The target is a phage metallopeptidase domain-containing protein.

Target sequence: MPGRRIMKVNVLGTEYEIKRRSYNEDKDFKKRDIVGYCDVVMKEIVVCNIATYPGYEEESREYHAEIEKQTLRHEIVHAFLAESGLWDNSCTTTGWATNEEMVDWIAIQFPKMIKAFKEAKAI

Starting minibinder: RDESDRLVRMSYRVYLPDGRPYIVTIRVRPSSSEARIRFKLANDLRYKNGLDASPSDFRFELIEVER

Backbone model:
Amino acid sequence: MPGRRIMKVNVLGTEYEIKRRSYNEDKDFKKRDIVGYCDVVMKEIVVCNIATYPGYEEESREYHAEIEKQTLRHEIVHAFLAESGLWDNSCTTTGWATNEEMVDWIAIQFPKMIKAFKEAKAI
Amino acid sequence: RDESDRLVRMSYRVYLPDGRPYIVTIRVRPSSSEARIRFKLANDLRYKNGLDASPSDFRFELIEVER
């Protein structure tokens, strides 16, 4: 019997809880116009069930799954940057560790990068 | 009450960096931010069309609104 599944990920020694919520279960999705977030204070990552997000209802299950995976990768990258101390350091210089464009690029490209690493036997 | 910022189908012409236009239809609110629109357009291009587009990498223009 599947009960409530609590997903966790270890980020540089800190455990983050991964939560899935429907659009209407979390007011931050509408208020901030976002599909997920990483709370580095509470050590949690929240990803919206994209099938419940207004405007995505007619999309395929495969489309929903890809967006949810991309969102999760995005928030995990935020967690890594925060736990490594780069957020604090970058705030005193250029803010590069909080750069959403760089985080988004990593989240989009990482599956391709991991495939390349495996093909080259670098992991 | 009868008026709303409801989701509507909007069709955009999207110009990728090499200037190739694509027609993408998404459901958004008329009040949606440009960032929200770019996010949906980029994901549609990527996951439906196999076109690897960053939200910041293209220009777009609204060409049709379906009621």

All structures and outcomes below are computed predictions that have not been verified by measurement.

## Trial 1: Y47->S

First comes Y47->S, in the binder's helix, and predicted affinity worsens. Neither the start nor the variant docks convincingly, so contacts cannot explain the cost of removing the ring. The starting design remains the current lead.

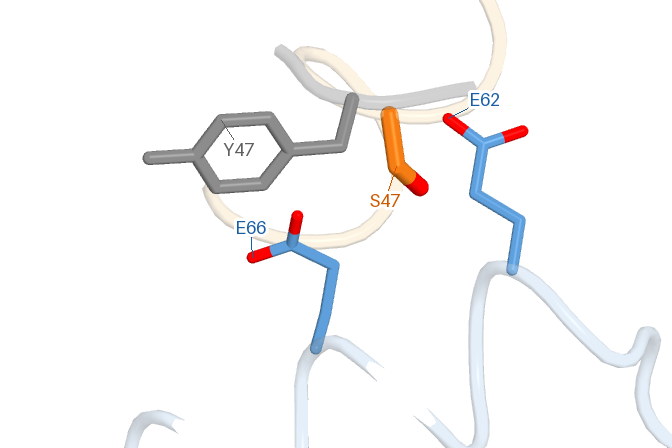
Y47->S near target E62 and E66, with the old binder overlaid on the new pose (old side chain gray, new orange, target residues blue). Only one of the repeated predictions is pictured each time, with dashes for its possible hydrogen bonds; the discussion ignores those that don't recur across predictions.

## Trial 2: R9->Y + R36->Y + D44->Y

Were the binder to take on R9->Y + R36->Y + D44->Y, the expected result would be weaker binding. Tyrosines replace one charged residue on the first strand and two on the helix. No reliable pose emerges, and their effects cannot be separated.

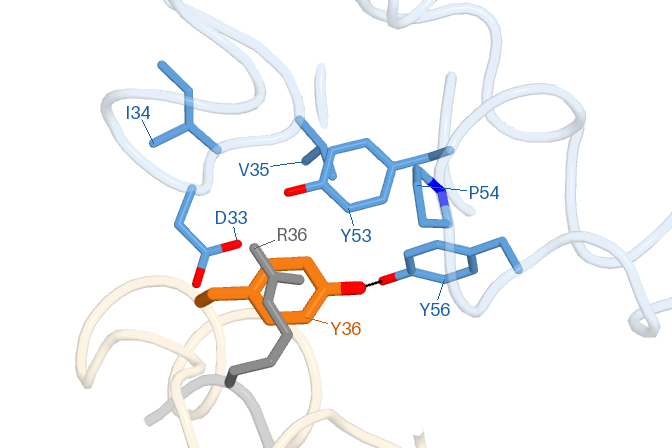
R36->Y with target D33, I34, V35, Y53, P54 and Y56.

## Trial 3: D44->Y + S56->R

Given D44->Y + S56->R, the binder is predicted to bind worse. The helix trades an acid for a ring and a loop gains a positive charge, but there is still no trustworthy interface to interpret.

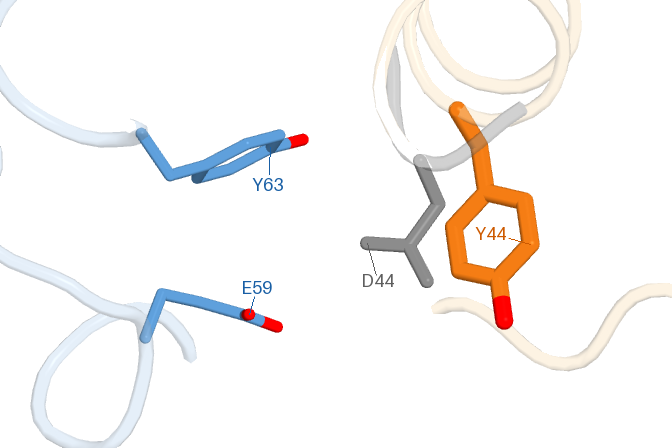
D44->Y beside target E59 and Y63.

## Trial 4: R46->Q + K48->H + P55->N

R46->Q + K48->H + P55->N versus the current lead: the predicted advantage goes to the lead. Two basic helix residues and a loop proline become largely neutral polar residues. Placement on the target stays uncertain, leaving the decline unexplained.

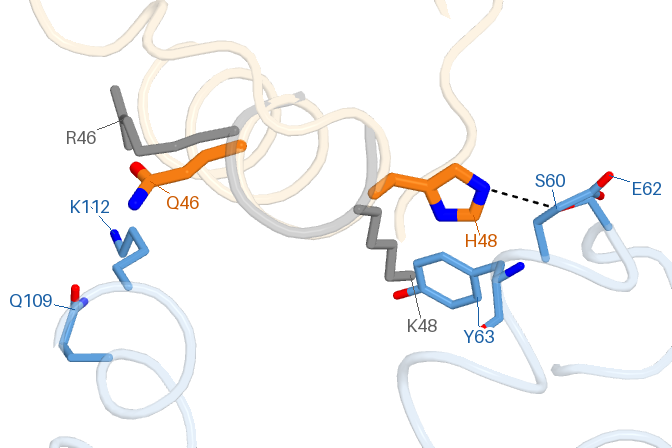
R46->Q + K48->H near target S60, E62, Y63, Q109 and K112, with the old binder overlaid on the new pose.

## Trial 5: N43->F

With N43->F, the modelled binder now binds far more readily. A well-defined pose appears, with F43 on the binder's helix resting against target Y63, E66 and I67. A large nonpolar ring plausibly covers this tyrosine and isoleucine patch much better than a small amide can. This variant becomes the current lead.

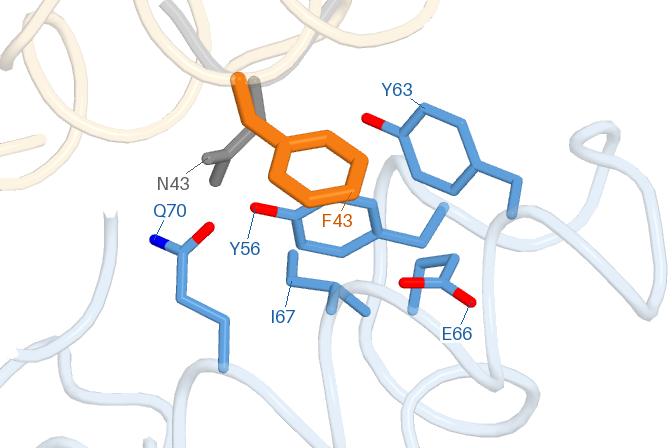
N43->F among target Y56, Y63, E66, I67 and Q70.

## Trial 6: Y47->F

Here's the deal with Y47->F: predicted binding is about the same. Binder Y47, one helical turn from F43, lies against target Y63 and E66 and hydrogen-bonds to the Y63 backbone. Phenylalanine loses that bond but keeps the packing and adds target E62, suggesting the ring matters more than the hydroxyl. Binder D52 also loses its hydrogen bond to target Q109. The lead is unchanged.

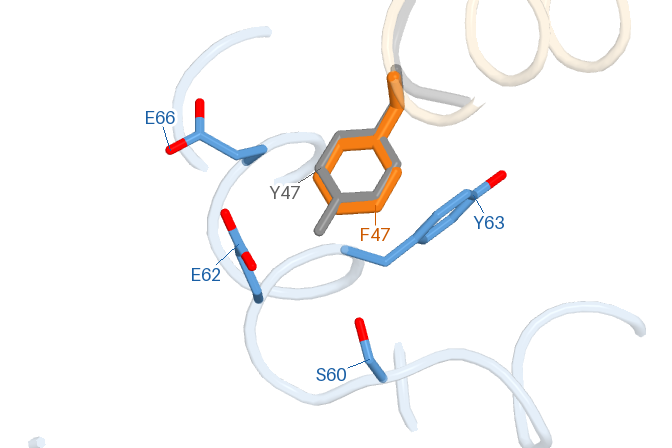
Y47->F beside target S60, E62, Y63 and E66.

## Trial 7: F39->K

Next is F39->K, and computed affinity drops. This helix position gives up nonpolar contact with target I67 for salt bridges to target E100 and D104. In this background, the charge pairs apparently do not repay the lost packing, so F39 stays.

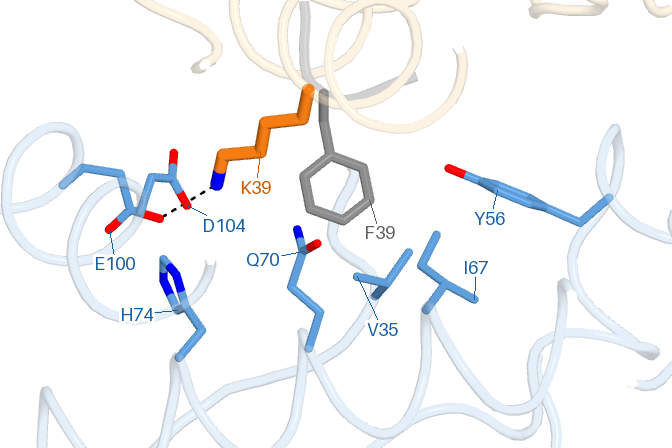
F39->K with target V35, Y56, I67, Q70, H74, E100 and D104.

## Trial 8: L7->W + Y47->A + D52->S

Taking on L7->W + Y47->A + D52->S would bring a large predicted loss of binding. In the lead, L7 on the first strand contacts target P54 and G55, Y47 covers target Y63 and E66, and loop residue D52 bonds to target Q109 and K112. With all three sites altered, the pose becomes unreliable, and no single substitution can be blamed.

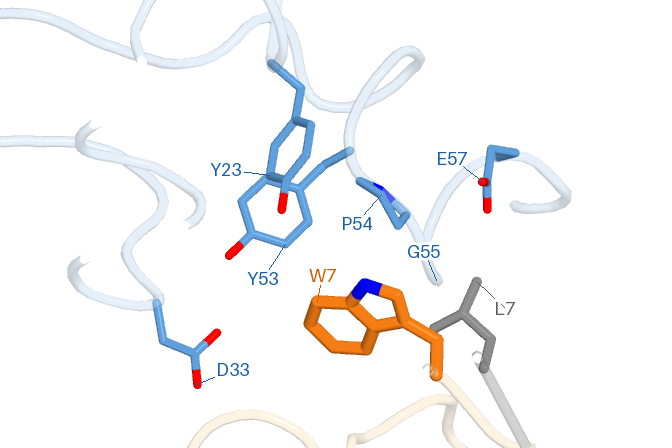
L7->W near target Y23, D33, Y53, P54, G55 and E57.

## Trial 9: D52->L

If the binder is given D52->L, it is expected to bind worse. The aspartate hydrogen-bonds to target Q109 and forms a salt bridge with target K112. Leucine can do neither and finds no lasting contact, which probably explains the drop.

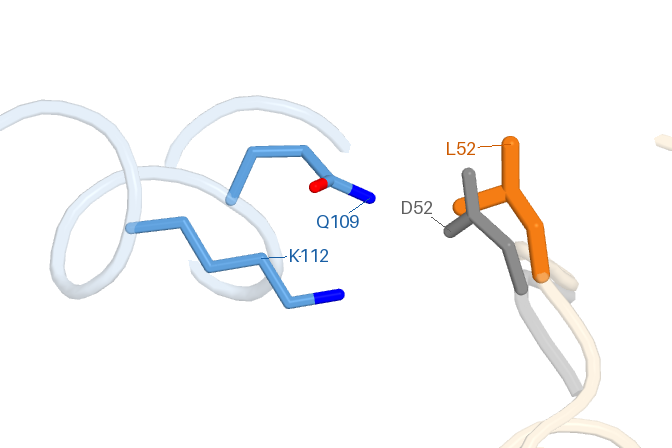
D52->L near target Q109 and K112.

## Trial 10: R1->Q + F39->K + Y47->F

R1->Q + F39->K + Y47->F versus the current lead: the variant has the advantage in predicted binding and takes over. Binder position 1 makes no persistent contact either way. K39 exchanges packing against target I67 for a salt bridge to D104, while F47 sits on target E62, Y63 and E66 without the backbone hydrogen bond.

Elsewhere, binder R29 leaves target P54 and pairs with D33, and binder K40 moves its hydrogen bond from the target's G55 backbone to Y63. Alone, F39->K hurts and Y47->F is neutral, so the gain belongs to the combination, and the contacts do not clearly explain it.

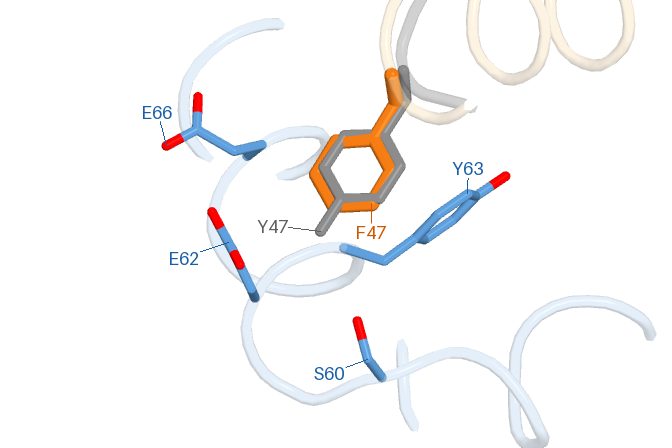
Y47->F with target S60, E62, Y63 and E66.

## Trial 11: S32->E

With S32->E, the binder is predicted to bind far less readily. The loop serine only grazes target D33, whereas glutamate puts a second negative charge beside it. Repulsion is the likely cause, and the disruption spreads: binder R29 loses its salt bridge to D33, and binder K40 and D44 lose contacts with target Y63.

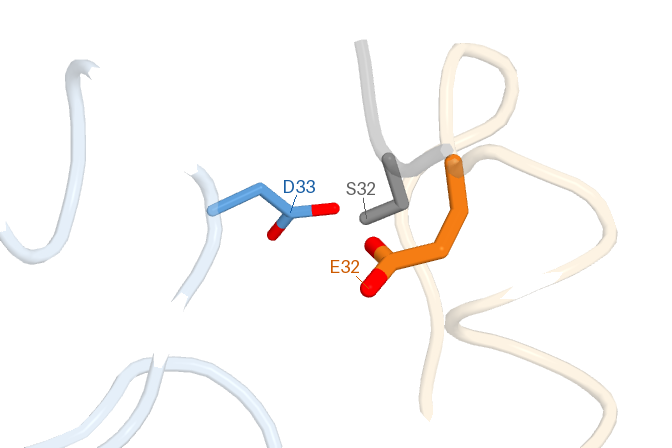
S32->E beside target D33.

## Trial 12: K39->F + F43->T

The story with K39->F + F43->T is much worse modelled binding. The binder loses the lysine paired with target D104 and the ring spanning target Y63, E66, I67 and Q70, and no longer docks convincingly. An earlier lead docks with F39, so F43->T is the stronger suspect, though it is not tested alone.

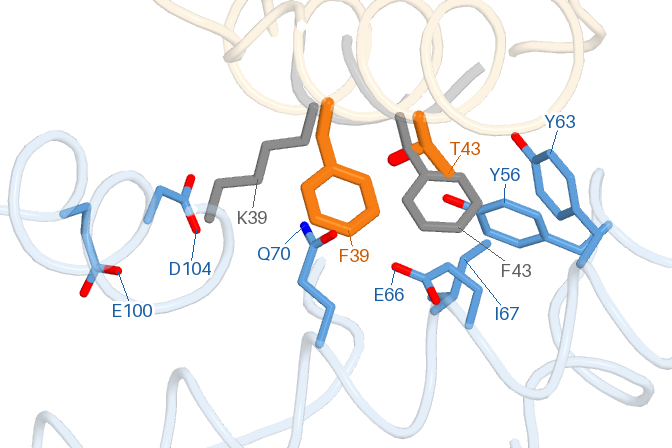
K39->F + F43->T among target Y56, Y63, E66, I67, Q70, E100 and D104.

## Trial 13: R29->E + D52->N

Next comes R29->E + D52->N, and predicted affinity falls sharply. R29, on the binder's second strand, bonds to target Y23 and pairs with D33, so reversing its charge probably creates repulsion. Neutralizing D52 also removes the partner for target K112. No dependable pose remains to show which matters more.

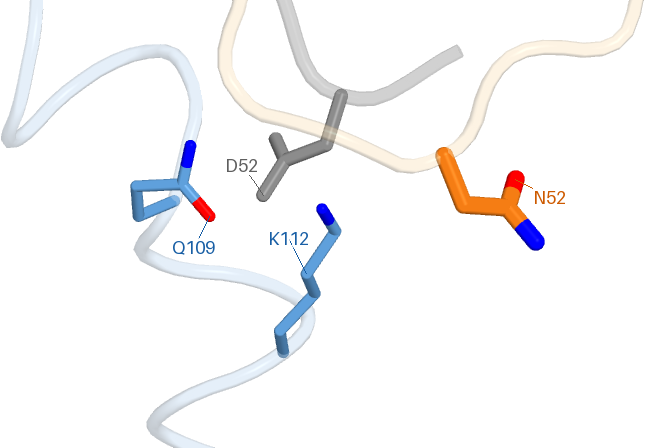
D52->N near target Q109 and K112, with the variant overlaid on the earlier design's pose.

## Trial 14: S54->Y

Were the binder to adopt S54->Y, the computed result would be better binding. The loop serine scarcely reaches target W105 and I108. Tyrosine packs against both and against Q109, to which it also hydrogen-bonds, while binder D52 loses its own bond to Q109. A ring with a polar tip seems well suited to this partly nonpolar helix face. Y54 joins the current lead.

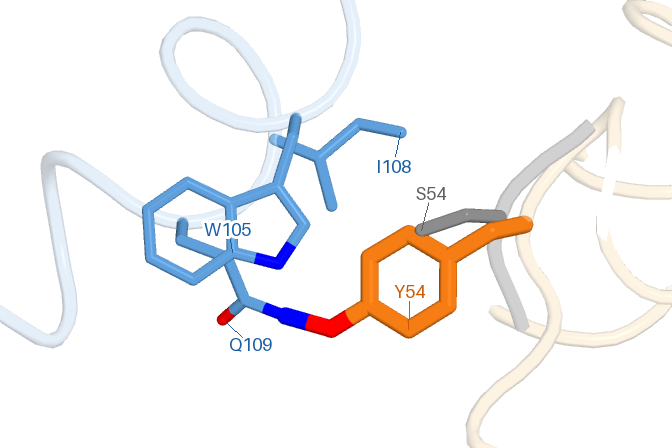
S54->Y beside target W105, I108 and Q109.

## Trial 15: L7->Q + F47->K

Given L7->Q + F47->K, the binder is expected to bind much worse. Polar side chains replace the leucine on target P54 and G55 and the ring on target E62, Y63 and E66, and the pose becomes uncertain. Lysine might seem a match for those glutamates, but any attraction apparently cannot offset the combined loss of packing.

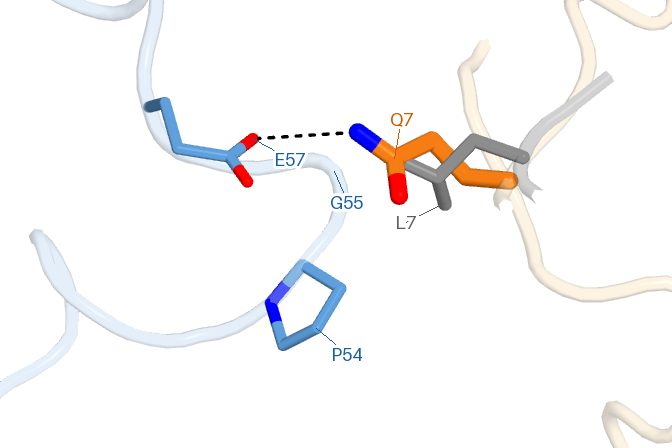
L7->Q near target P54, G55 and E57.

## Trial 16: F43->N

F43->N versus the current lead: the lead holds a large advantage in predicted binding. Asparagine still touches target I67 and hydrogen-bonds to Q70, but no longer packs against Y63 or E66. Binder R36 loses target V35, and binder K39 loses target E100. New contacts from binder R9 to target E58 and binder R27 to target G55 do not compensate. This reversion supports F43 as an anchor even in the improved background.

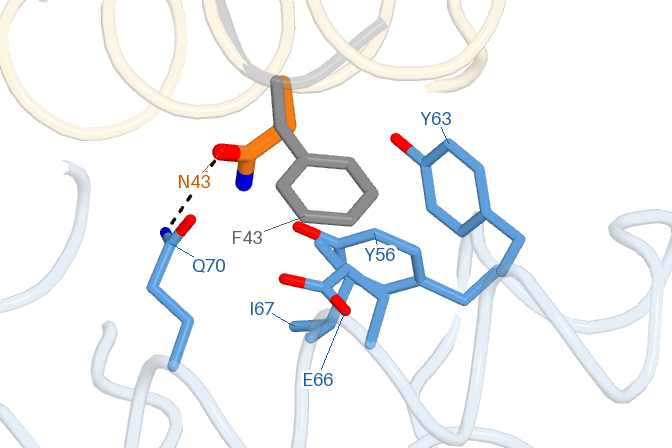
F43->N among target Y56, Y63, E66, I67 and Q70.

## Trial 17: K39->V

With K39->V, the modelled binder binds far less readily. Lysine bridges target E100 and D104, while valine only brushes Q70 and D104. Binder S33 also loses its hydrogen bonds to target D33, and binder R36 comes off target V35. Valine probably offers neither lysine's charge nor phenylalanine's reach, and its branching suits helices poorly.

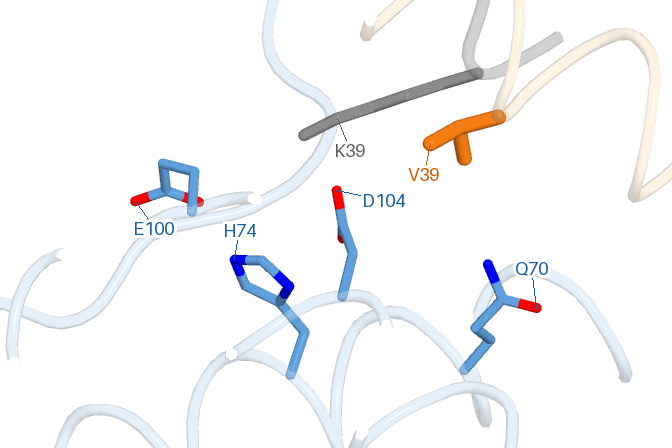
K39->V near target Q70, H74, E100 and D104.

## Trial 18: P30->E + S33->T

Here's the deal with P30->E + S33->T: it is predicted to bind better, and both loop substitutions are kept. Position 30 has no stable target contact before or after. T33 retains serine's backbone and side-chain hydrogen bonds to target D33 and adds packing, plausibly through its extra methyl group.

Binder S4 gains a hydrogen bond to target K30, and binder D5 bonds to and rests against target Y23, while binder K40 loses its bond to target Y63. Removing proline may also reshape the loop, so neither substitution gets sole credit.

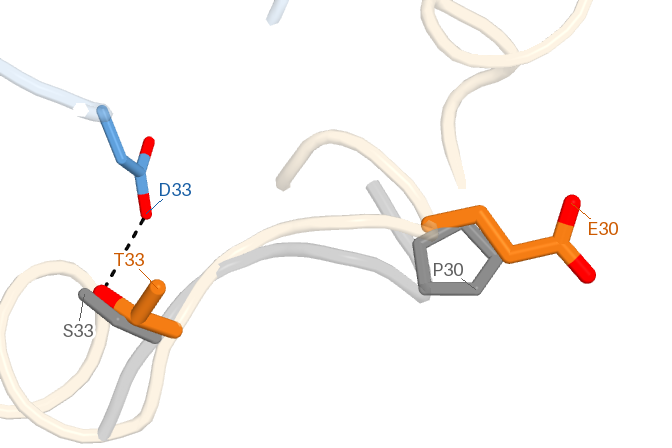
P30->E + S33->T with target D33.

## What the predictions favor

The best design overall carries R1->Q + P30->E + S33->T + F39->K + N43->F + Y47->F + S54->Y and is predicted to bind far better than the start.

Final sequence: QDESDRLVRMSYRVYLPDGRPYIVTIRVRESSTEARIRKKLAFDLRFKNGLDAYPSDFRFELIEVER

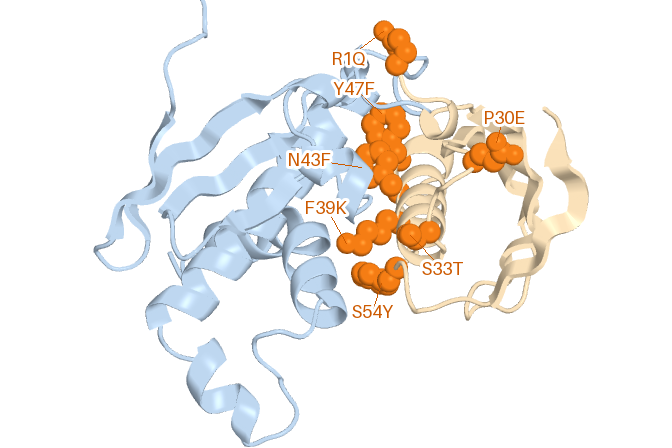
The final complex, with the target pale blue, the binder pale orange and side chains that differ from the start as orange spheres.

The predictions favor aromatic rings against the target helix around Y63. Binder F43 has the clearest support, with phenylalanine or tyrosine beside it at 47. Tyrosine at 54 covers a second patch at target W105, I108 and Q109. Leucine at 7 fits target P54 and G55, though it is only changed alongside other positions.

Around this packing, the predictions favor complementary charges: binder R29 facing target D33, an aspartate at 52 near target K112, and, depending on the background, lysine at 39 reaching target E100 and D104. A small hydroxyl side chain at binder 33 also suits target D33. Avoid a small polar residue at 43, valine at 39, leucine at 52, removal of the ring at 47, and an acid at 32, where it sits close to target D33.